# An antibody Fv against a Lentimonas protein

The starting design was an antibody Fv, a pair of heavy and light variable domains, set against the strands and adjoining loops of an unannotated protein from unclassified Lentimonas. The target sequence may represent one domain of that protein. All structures and outcomes described here came from computation, and no affinity was measured.

Target: MILEPGETIFVASRRNFESDQRRHFVGTVERCTETTVRAIGYVFMMNLNKRFEKKPEKRTQIFSLIDSRIIINVLPSGASLDHIEYISQANRLYLCDGQDFIYDINEFRTG

Starting design: VH: QVQLVQSGAEVKKPGSSVKVSCKASGGSSDNVIASWVRQAPGQGLEWMGGIMLRSGGTNYAQKFQGRVTITADESTSTAYMELSSLRSEDTAVYYCARFDLEKTPFEFWGQGTLVTVSS VL: DIVMTQSPDSLAVSLGERATINCKSSQSLLSNQPLFNGVAWYQQKPGQPPKLLIYWTSTRASGVPDRFSGSGSGTDFTLTISSLQAEDVAVYYCQQGVNFRFTFGQGTKVEIK

A model of the two together, with the target as the first chain:
């Protein structure tokens, strides 16, 4: 398996159109098959102010590993998922837990 | 414009605790760290810790780990710093400051709160 | 935690002359750190909270006179006051913020000679 239980992942989708929903997921892999991954974490949605907003409910999501519009990044270990938020500084977007976990996600700012 | 107003001066006995408040007017909680910085008489600035206002993530200076607790109440736009097991060396002015990660670091400071620890 | 060491501890400069304050970090601040890269500089006058002068090593904060400039990289940083004015008498602090663990230098007192 390319993904292992316990790994932290960041999931984004490519946008084909400006009206497409801008949605990200950050979570921990619970289980995977050859073609799917089941993860528990948080959803981030673009709000009316053009900023990603963390949805408060912890969610279980299943993603297809064969969906070409899904981009899954394996994040470094040590992030506090409950404290993850998006930080925008100097025109770059970061995933941050308010401690020593900081990960550049600017390529996904628009998608 | 963000304005930070802190609670008033306090006189405390050794071994007790103090809780200082910092109320913000204006500004967003998004991407903002509320920090506490103290300054003993005639001494320099000493960062104690901070909190990411939206997420609640905290970070503390190693010197204060275990004695300081920083919290925030988003409904009242107020951050709090509690320092326990007070000693005479904890006599200082305690400042709150806000770091807006999208704008400028620690641009907004409270007026300071004098905490005096004496027998 | 990263230690910030300023030099000198105090500095006396004639009006209109250049004042230079150095700040050295115990670790490089230009590693692949994405947030709060470099140092900030603060001015503090008696009885007042600190006032931000410079952030990200060299960016002047709004309303700060042109005579204040910052430079440096890695572990070595400098605040320069090109032509000292009477109102510049204060204590100056450098600060780093790597991983949201802020530390200040010990301060440099600037006086008029």
């Amino acid at each position: 398996m390319i993904l292992e239980p316990g790994e932290t992942i960041f999931v984004a989708s490519r946008r084909n159109f400006e009206s497409d929903q801008r949605r990200h997921f950050v979570g921990t892999v619970e289980r995977c098959t050859e073609t799917t991954v089941r993860a528990i974490g948080y959803v981030f949605m673009m709000n009316l102010n053009k900023r990603f907003e963390k949805k408060p409910e912890k969610r279980t999501q299943i993603f297809s590993l064969i969906d070409s519009r899904i981009i899954i990044n394996v994040l470094p270990s040590g992030a506090s998922l409950d404290h993850i938020e998006y930080i925008s500084q100097a025109n770059r977007l970061y995933l941050c837990d308010g401690q020593d976990f900081i990960y550049d996600i600017n390529e996904f700012r628009t998608g | 414009q963000v304005q930070l107003v802190q609670s008033g001066a306090e006189v405390k006995k050794p071994g007790s605790s103090v809780k200082v408040s910092c109320k913000a007017s204006g500004g967003s909680s998004d991407n903002v760290i509320a920090s506490w910085v103290r300054q003993a008489p005639g001494q320099g600035l000493e960062w104690m810790g901070g909190i990411m206002l939206r997420s609640g993530g905290t970070n503390y200076a190693q010197k204060f780990q275990g004695r300081v607790t920083i919290t925030a109440d988003e409904s009242t736009s107020t951050a709090y710093m509690e320092l326990s097991s007070l000693r005479s060396e904890d006599t200082a002015v305690y400042y709150c400051a806000r770091f807006d990660l999208e704008k400028t670091p620690f641009e907004f400071w409270g007026q300071g709160t004098l905490v005096t620890v004496s027998s | 935690d990263i230690v910030m060491t300023q030099s000198p501890d105090s500095l006396a400069v004639s009006l209109g002359e250049r004042a230079t304050i150095n700040c050295k970090s115990s670790q490089s601040l230009l590693s692949n750190q994405p947030l709060f890269n470099g140092v900030a500089w603060y001015q503090q006058k008696p009885g007042q909270p600190p006032k931000l002068l410079i952030y990200w090593t060299s960016t002047r904060a709004s309303g700060v006179p042109d005579r204040f400039s910052g430079s440096g990289s890695g572990t070595d940083f400098t605040l320069t006051i090109s032509s000292l004015q009477a109102e510049d008498v204060a204590v100056y602090y450098c600060q780093q913020g790597v991983n949201f663990r802020f530390t200040f230098g010990q301060g440099t007192k600037v006086e008029i000679k």

Residues are numbered sequentially along each chain, without a conventional antibody scheme. Antibody residues are called heavy or light, and all others belong to the target.

The heavy chain lay along the target strand running from Glu85 to Gln89. Heavy Ser55 hydrogen-bonded to Glu85, heavy Asn31, Met52 and Leu101 gathered around Ile87, and heavy Glu102 formed a salt bridge with Arg51. The light chain's CDR-L1 loop covered Gln89, Tyr94 and Ile102, while light Phe100 reached Cys96 and the loop containing Gly98.

Each mutant carried a single mutation and was compared with the template, the best design up to that point.

## The surface around Ile87 and Cys96

Heavy Met52→Gln was predicted to impair binding severely. In the starting design, this CDR-H2 methionine rested against target Glu85, Ile87 and Gly98. The mutant could not be placed on the target with confidence, so there were no new contacts to interpret. Glutamine is about as long as methionine but ends in a polar amide, which may have been costly to bury beside Ile87. Methionine was retained.

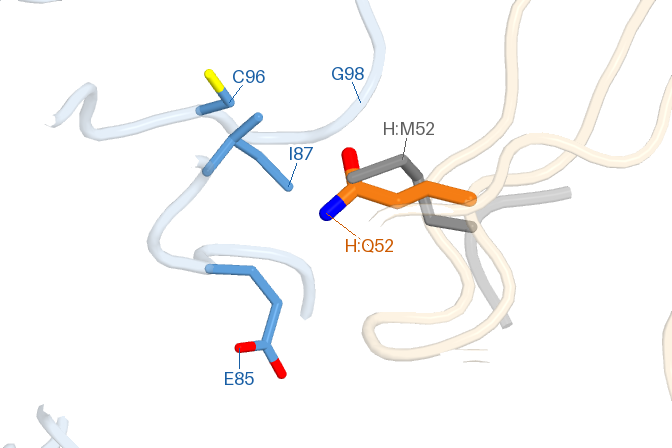
Heavy Met52→Gln near target Glu85, Ile87, Cys96 and Gly98, with the old side chain in gray, the new one in orange and the target's residues in blue. Dashes in these pictures mark polar contacts in a single prediction; the discussion ignores those that don't recur across predictions.

Light Gln33→Leu, in CDR-L1, ranked higher. Glutamine had touched only target Ile102, whereas leucine also reached Gln89, Tyr94 and Cys96. The surrounding contacts changed too: light Asn32 met Ile102 and hydrogen-bonded to its backbone, and light Pro34 met Gln89, while light Leu35 left Tyr94 and Ile102 and light Trp56 left Gln89. A branched hydrocarbon probably suited this largely nonpolar patch better than an amide did. The mutant became the template.

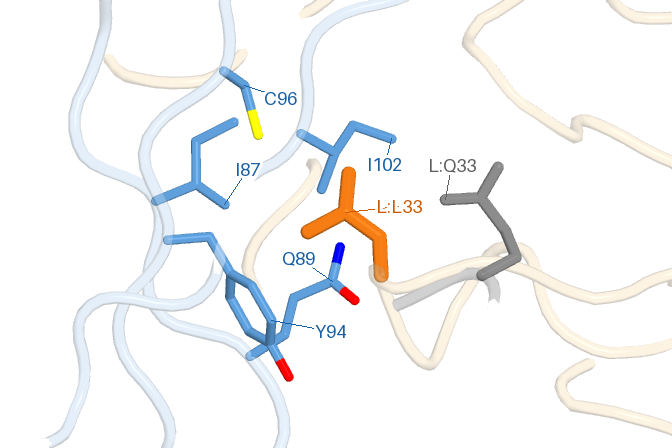
Light Gln33→Leu with target Ile87, Gln89, Tyr94, Cys96 and Ile102, the old binder laid onto the new pose.

Light Phe100→Trp, in CDR-L3, gave a much poorer predicted binder. Phenylalanine had lain across target Cys96, Gly98, Gln99 and Ile102. Tryptophan kept Gly98 and Gln99 and added a hydrogen bond to the Gly98 backbone, but lost Cys96 and Ile102. Farther away, heavy Asn31 lost the hydrogen bonds it made in this template to Arg51, Glu85 and the Tyr86 backbone. The larger double ring may have disturbed the seating of the whole Fv, at a cost the new bond could not repay. The template kept phenylalanine.

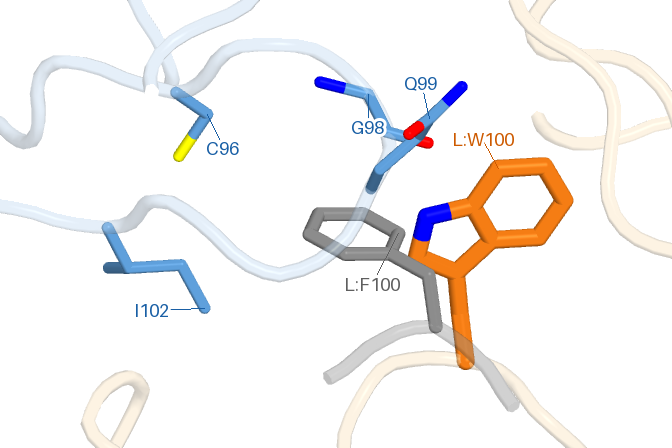
Light Phe100→Trp beside target Cys96, Gly98, Gln99 and Ile102.

## Arg51, Ser88 and Gln89

With heavy Glu102→Leu, in CDR-H3, the design ranked lower. Glutamate had paired with target Arg51 and hydrogen-bonded to the backbone of Ser88. Leucine still touched Ser88 but could make neither polar interaction. Heavy Asn31 also lost its bond to Arg51, and light Leu33 and Pro34 lost contact with Gln89. The position appeared to need a carboxylate opposite the positively charged arginine, and glutamate stayed.

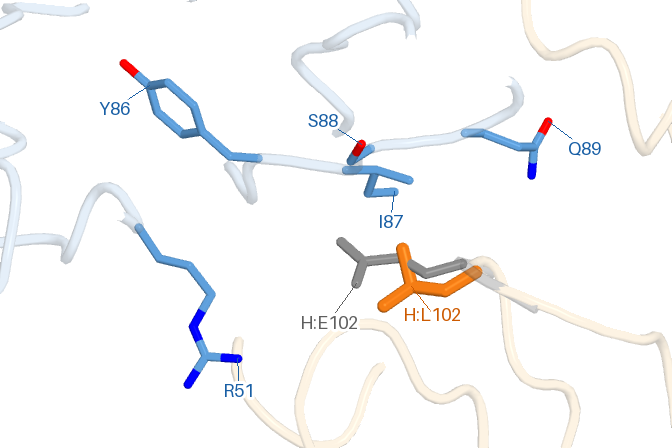
Heavy Glu102→Leu near target Arg51, Tyr86, Ile87, Ser88 and Gln89.

Light Leu35→His, in CDR-L1, was predicted to improve binding. Both residues lay against target Gln89 and hydrogen-bonded to it through their own backbone, so the direct contacts did not explain the gain. Elsewhere, heavy Asn59 gained a hydrogen bond to Gln99, while heavy Ser55 lost one to the His83 backbone, heavy Met52 left Gly98 and light Leu33 left Cys96. A polar ring may simply have been a better neighbour for glutamine. Histidine was carried forward.

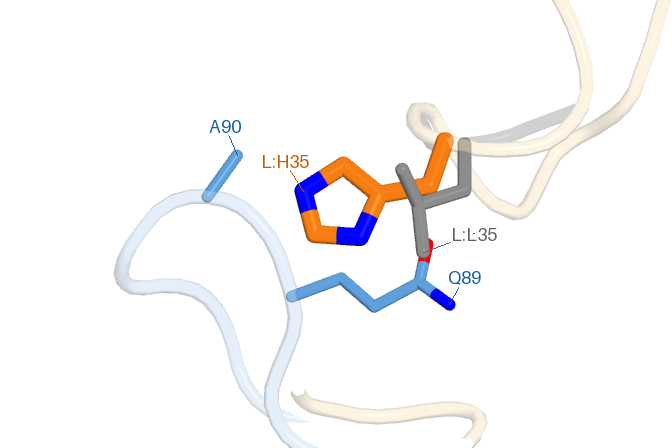
Light Leu35→His beside target Gln89 and Ala90.

## The His83 and Gly98 loops

Heavy Gly57→Ala, in CDR-H2, made the design more likely to bind, by the model. Glycine had only grazed target His83, whereas alanine contacted both His83 and Gly98. Its methyl group probably filled a small space between these target loops, and it may also have made the antibody loop less flexible. The gain came despite heavy Met52 losing contact with Glu85 and heavy Asn59 losing its new bond to Gln99. This mutant became the template.

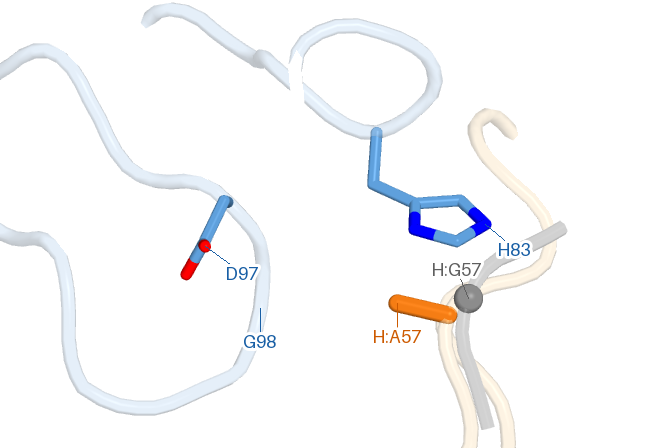
Heavy Gly57→Ala with target His83, Asp97 and Gly98.

Light Phe100→Tyr left the ranking essentially unchanged. In this template, phenylalanine touched target Cys96, Gly98 and Gln99. Tyrosine kept the latter two, and light Leu33 picked up Cys96. Taken with the tryptophan mutant, this suggested that the site accepted a six-membered ring, with or without a hydroxyl, more readily than a broader double ring. Tyrosine offered no advantage and was not adopted.

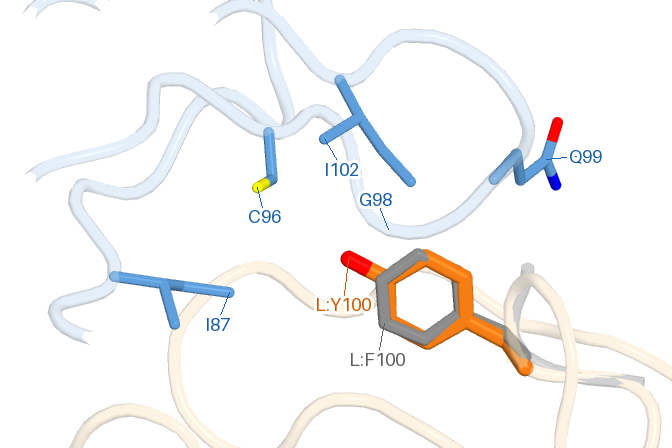
Light Phe100→Tyr near target Ile87, Cys96, Gly98, Gln99 and Ile102.

## CDR-L1 and CDR-H2 along the target strands

Light Leu33→Gly ranked far lower. Leucine by now bridged target Ile87, Gln89, Tyr94 and Ile102, while glycine had only marginal contact with the last three. Light Pro34 gained contact with Ile87 and a backbone hydrogen bond to Gln89, and light Phe100 reached Ile102. However, light Asn32 lost its hold on Ile102, and heavy Asn31 lost its backbone bond to Glu85. The neighbours apparently could not replace the nonpolar bulk that had been removed, and leucine remained.

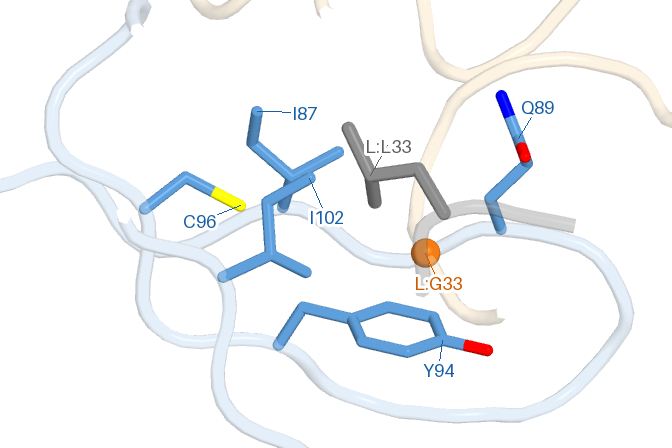
Light Leu33→Gly with target Ile87, Gln89, Tyr94, Cys96 and Ile102.

Heavy Ser55→Ile yielded a poorer predicted binder. Serine had touched target His83 and Glu85 and hydrogen-bonded to Glu85 through both its hydroxyl and its backbone. Isoleucine stayed against the same residues but made neither bond, and heavy Asn31 lost its bonds to Arg51 and Glu85. New contacts from heavy Met52 to Ile87 and from light Leu33 to Cys96 did not compensate. The acidic Glu85 seemed to favor a small hydrogen-bond donor, and serine was kept.

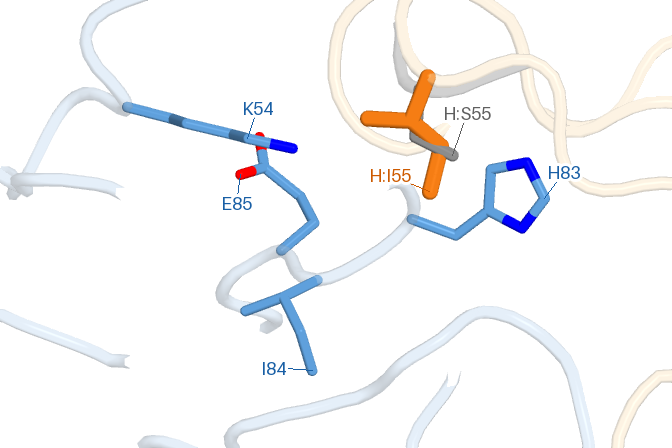
Heavy Ser55→Ile near target Lys54, His83, Ile84 and Glu85.

Light Pro34→Met was predicted to impair binding. Proline had sat against target Gln89 and Tyr94, but methionine, although longer, only skimmed them. The one gain was a contact between light Phe100 and Ile102. Proline's compact ring probably fitted against the tyrosine while restraining the backbone of CDR-L1, a combination that a flexible side chain could not offer. Proline stayed in the template.

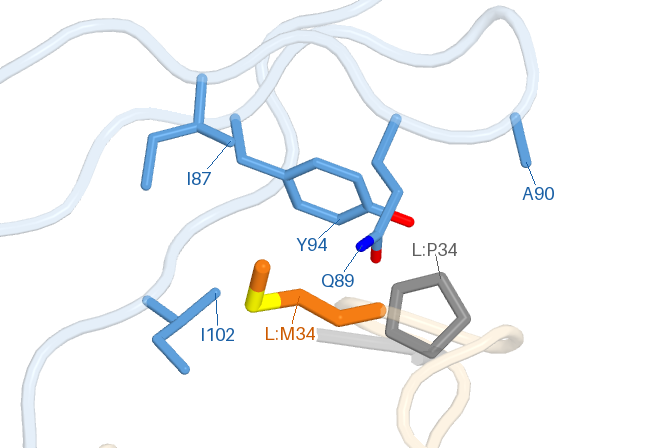
Light Pro34→Met with target Ile87, Gln89, Ala90, Tyr94 and Ile102.

The reversion light Leu33→Gln made the design far less likely to bind, by the model. Of leucine's partners, target Ile87, Gln89, Tyr94 and Ile102, glutamine retained only Ile102. As in the glycine mutant, light Asn32 let go of Ile102 and heavy Asn31 lost its backbone bond to Glu85. Light Phe36 and Phe100 gained contact with Ile102, and heavy Met52 with Gly98, without rescuing the design. Leucine was retained, and the two replacements together suggested that the site needed both bulk and nonpolar character.

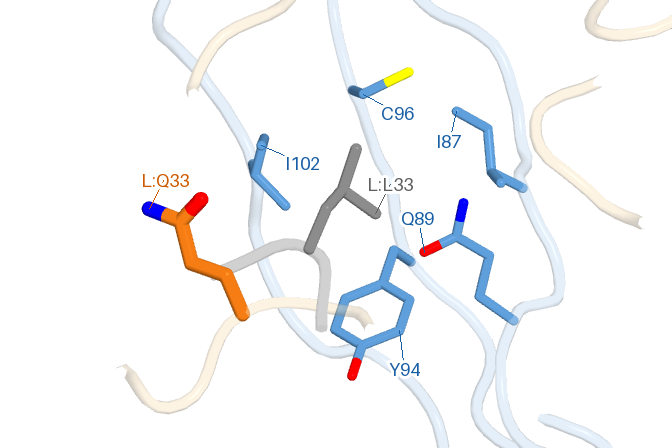
Light Leu33→Gln with target Ile87, Gln89, Tyr94, Cys96 and Ile102.

Heavy Thr58→Ser, in CDR-H2, made no appreciable difference to predicted binding. Both residues hydrogen-bonded to target Gln99 through their backbone. Since that interaction did not use the side chain, threonine's extra methyl group was probably dispensable. The template was left as it was.

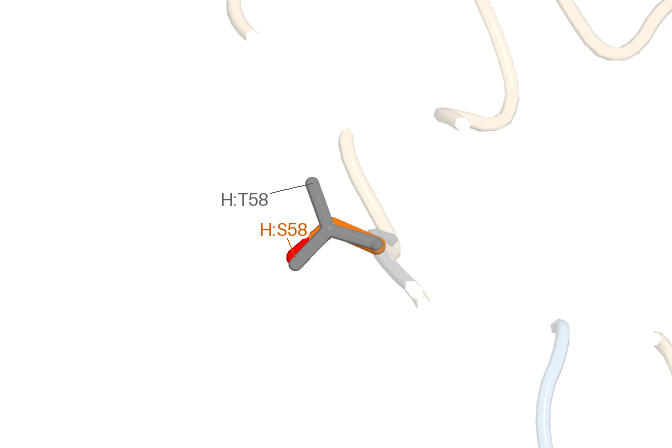
Heavy Thr58→Ser, with no target residue close enough to be drawn.

The reversion light His35→Leu ranked lower. Histidine had touched target Gln89 and made a backbone hydrogen bond to it. Leucine spread across Ile87, Gln89 and Ile102 but lost that bond, and heavy Asn31 lost its bonds to Arg51 and Glu85. Leucine had made the same backbone bond in an earlier template, so it was not inherently unable to do so. Here it may have favored a shifted pose that traded polar contacts for nonpolar ones. Histidine, preferred in both comparisons, was kept.

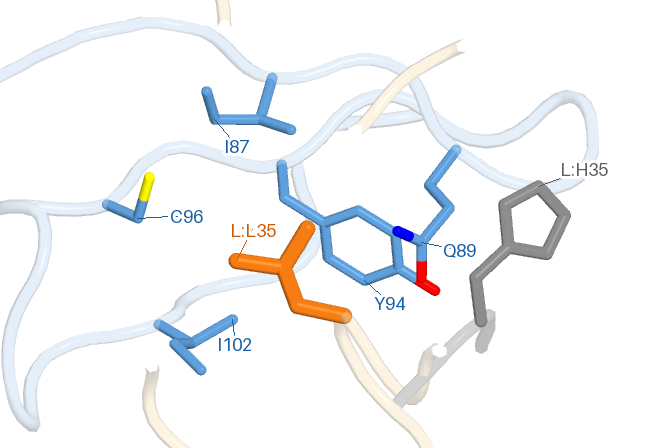
Light His35→Leu with target Ile87, Gln89, Tyr94, Cys96 and Ile102, the old binder laid onto the new pose.

Heavy Ser55→Val was a poorer predicted binder than the template. Like isoleucine, valine kept contact with target His83 and Glu85 but lost both the side-chain and backbone hydrogen bonds to Glu85. Heavy Met52 gained contact with Gly98, and this time the bonds of heavy Asn31 survived. The loss shared by the two mutants was therefore the local bonding to Glu85, which made it the likeliest cause. Serine remained.

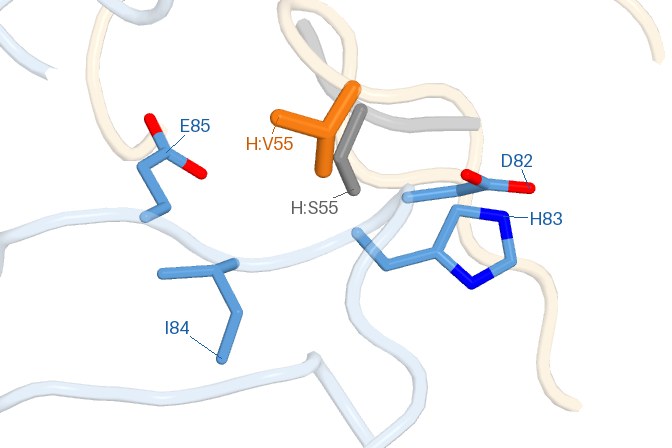
Heavy Ser55→Val near target Asp82, His83, Ile84 and Glu85.

Heavy Gly56→Arg, in CDR-H2, ranked about level with the template. Glycine and arginine alike made only glancing contact with target His83. The long, charged side chain found no partner and presumably pointed into solvent. The mutation was not carried forward.

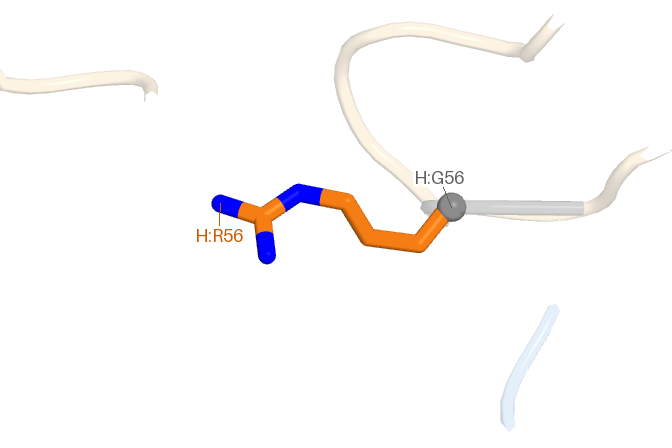
Heavy Gly56→Arg, with no target residue close enough to be drawn.

## The assembled interface

The best design combined heavy Gly57→Ala with light Gln33→Leu and Leu35→His. It ranked far higher than the starting design, and its interface was predicted with confidence.

Final design: VH: QVQLVQSGAEVKKPGSSVKVSCKASGGSSDNVIASWVRQAPGQGLEWMGGIMLRSGATNYAQKFQGRVTITADESTSTAYMELSSLRSEDTAVYYCARFDLEKTPFEFWGQGTLVTVSS VL: DIVMTQSPDSLAVSLGERATINCKSSQSLLSNLPHFNGVAWYQQKPGQPPKLLIYWTSTRASGVPDRFSGSGSGTDFTLTISSLQAEDVAVYYCQQGVNFRFTFGQGTKVEIK

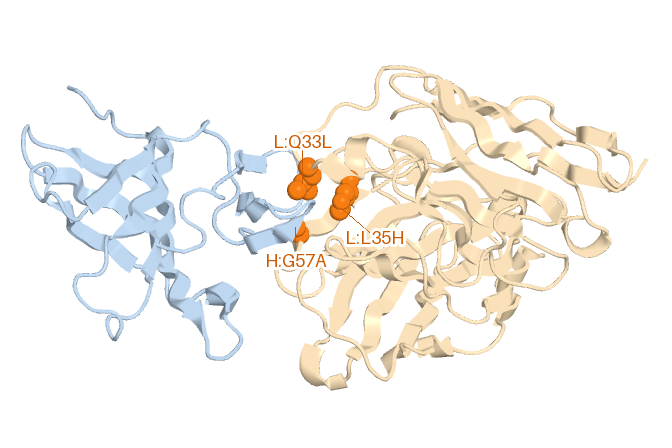
The whole final complex, with the target in pale blue, the binder in pale orange and the side chains that differ from the start as orange spheres.

## What the target asks of a binder

The predictions favored a nonpolar centre with specific polar contacts around it. The patch formed by target Ile87, Tyr94, Ile102 and the neighbouring Gln89 was best served by leucine at light 33, with proline at light 34 and histidine at light 35 alongside. Near target Cys96 and Gly98, light 100 suited phenylalanine or tyrosine, and the space between His83 and Gly98 suited alanine at heavy 57.

On the polar side, the predictions favored glutamate at heavy 102 opposite target Arg51, and serine at heavy 55 opposite Glu85. Heavy Asn31 hydrogen-bonded to both of those target residues, and several lower-ranking mutants lost some of its bonds, although it was never itself mutated. Also untested were heavy Asn59 and light Asn32, bonded to the backbones of Gly98 and Ile102, heavy Leu101 against Ile87, and the salt bridge from light Arg101 to target Asp100. Heavy 56 and 58 tolerated the substitutions tried but gained nothing from them.

The predictions argued against glycine or glutamine at light 33, methionine at light 34, leucine at light 35, tryptophan at light 100, and branched hydrocarbons at heavy 55 or 102. Glutamine at heavy 52 was strongly disfavored in the starting design, although the methionine there was not among the final design's main contacts. In general, added nonpolar contact improved predicted binding where it filled a nonpolar patch or a small gap, and impaired it where it displaced the bonds to target Arg51, Glu85 or Gln89.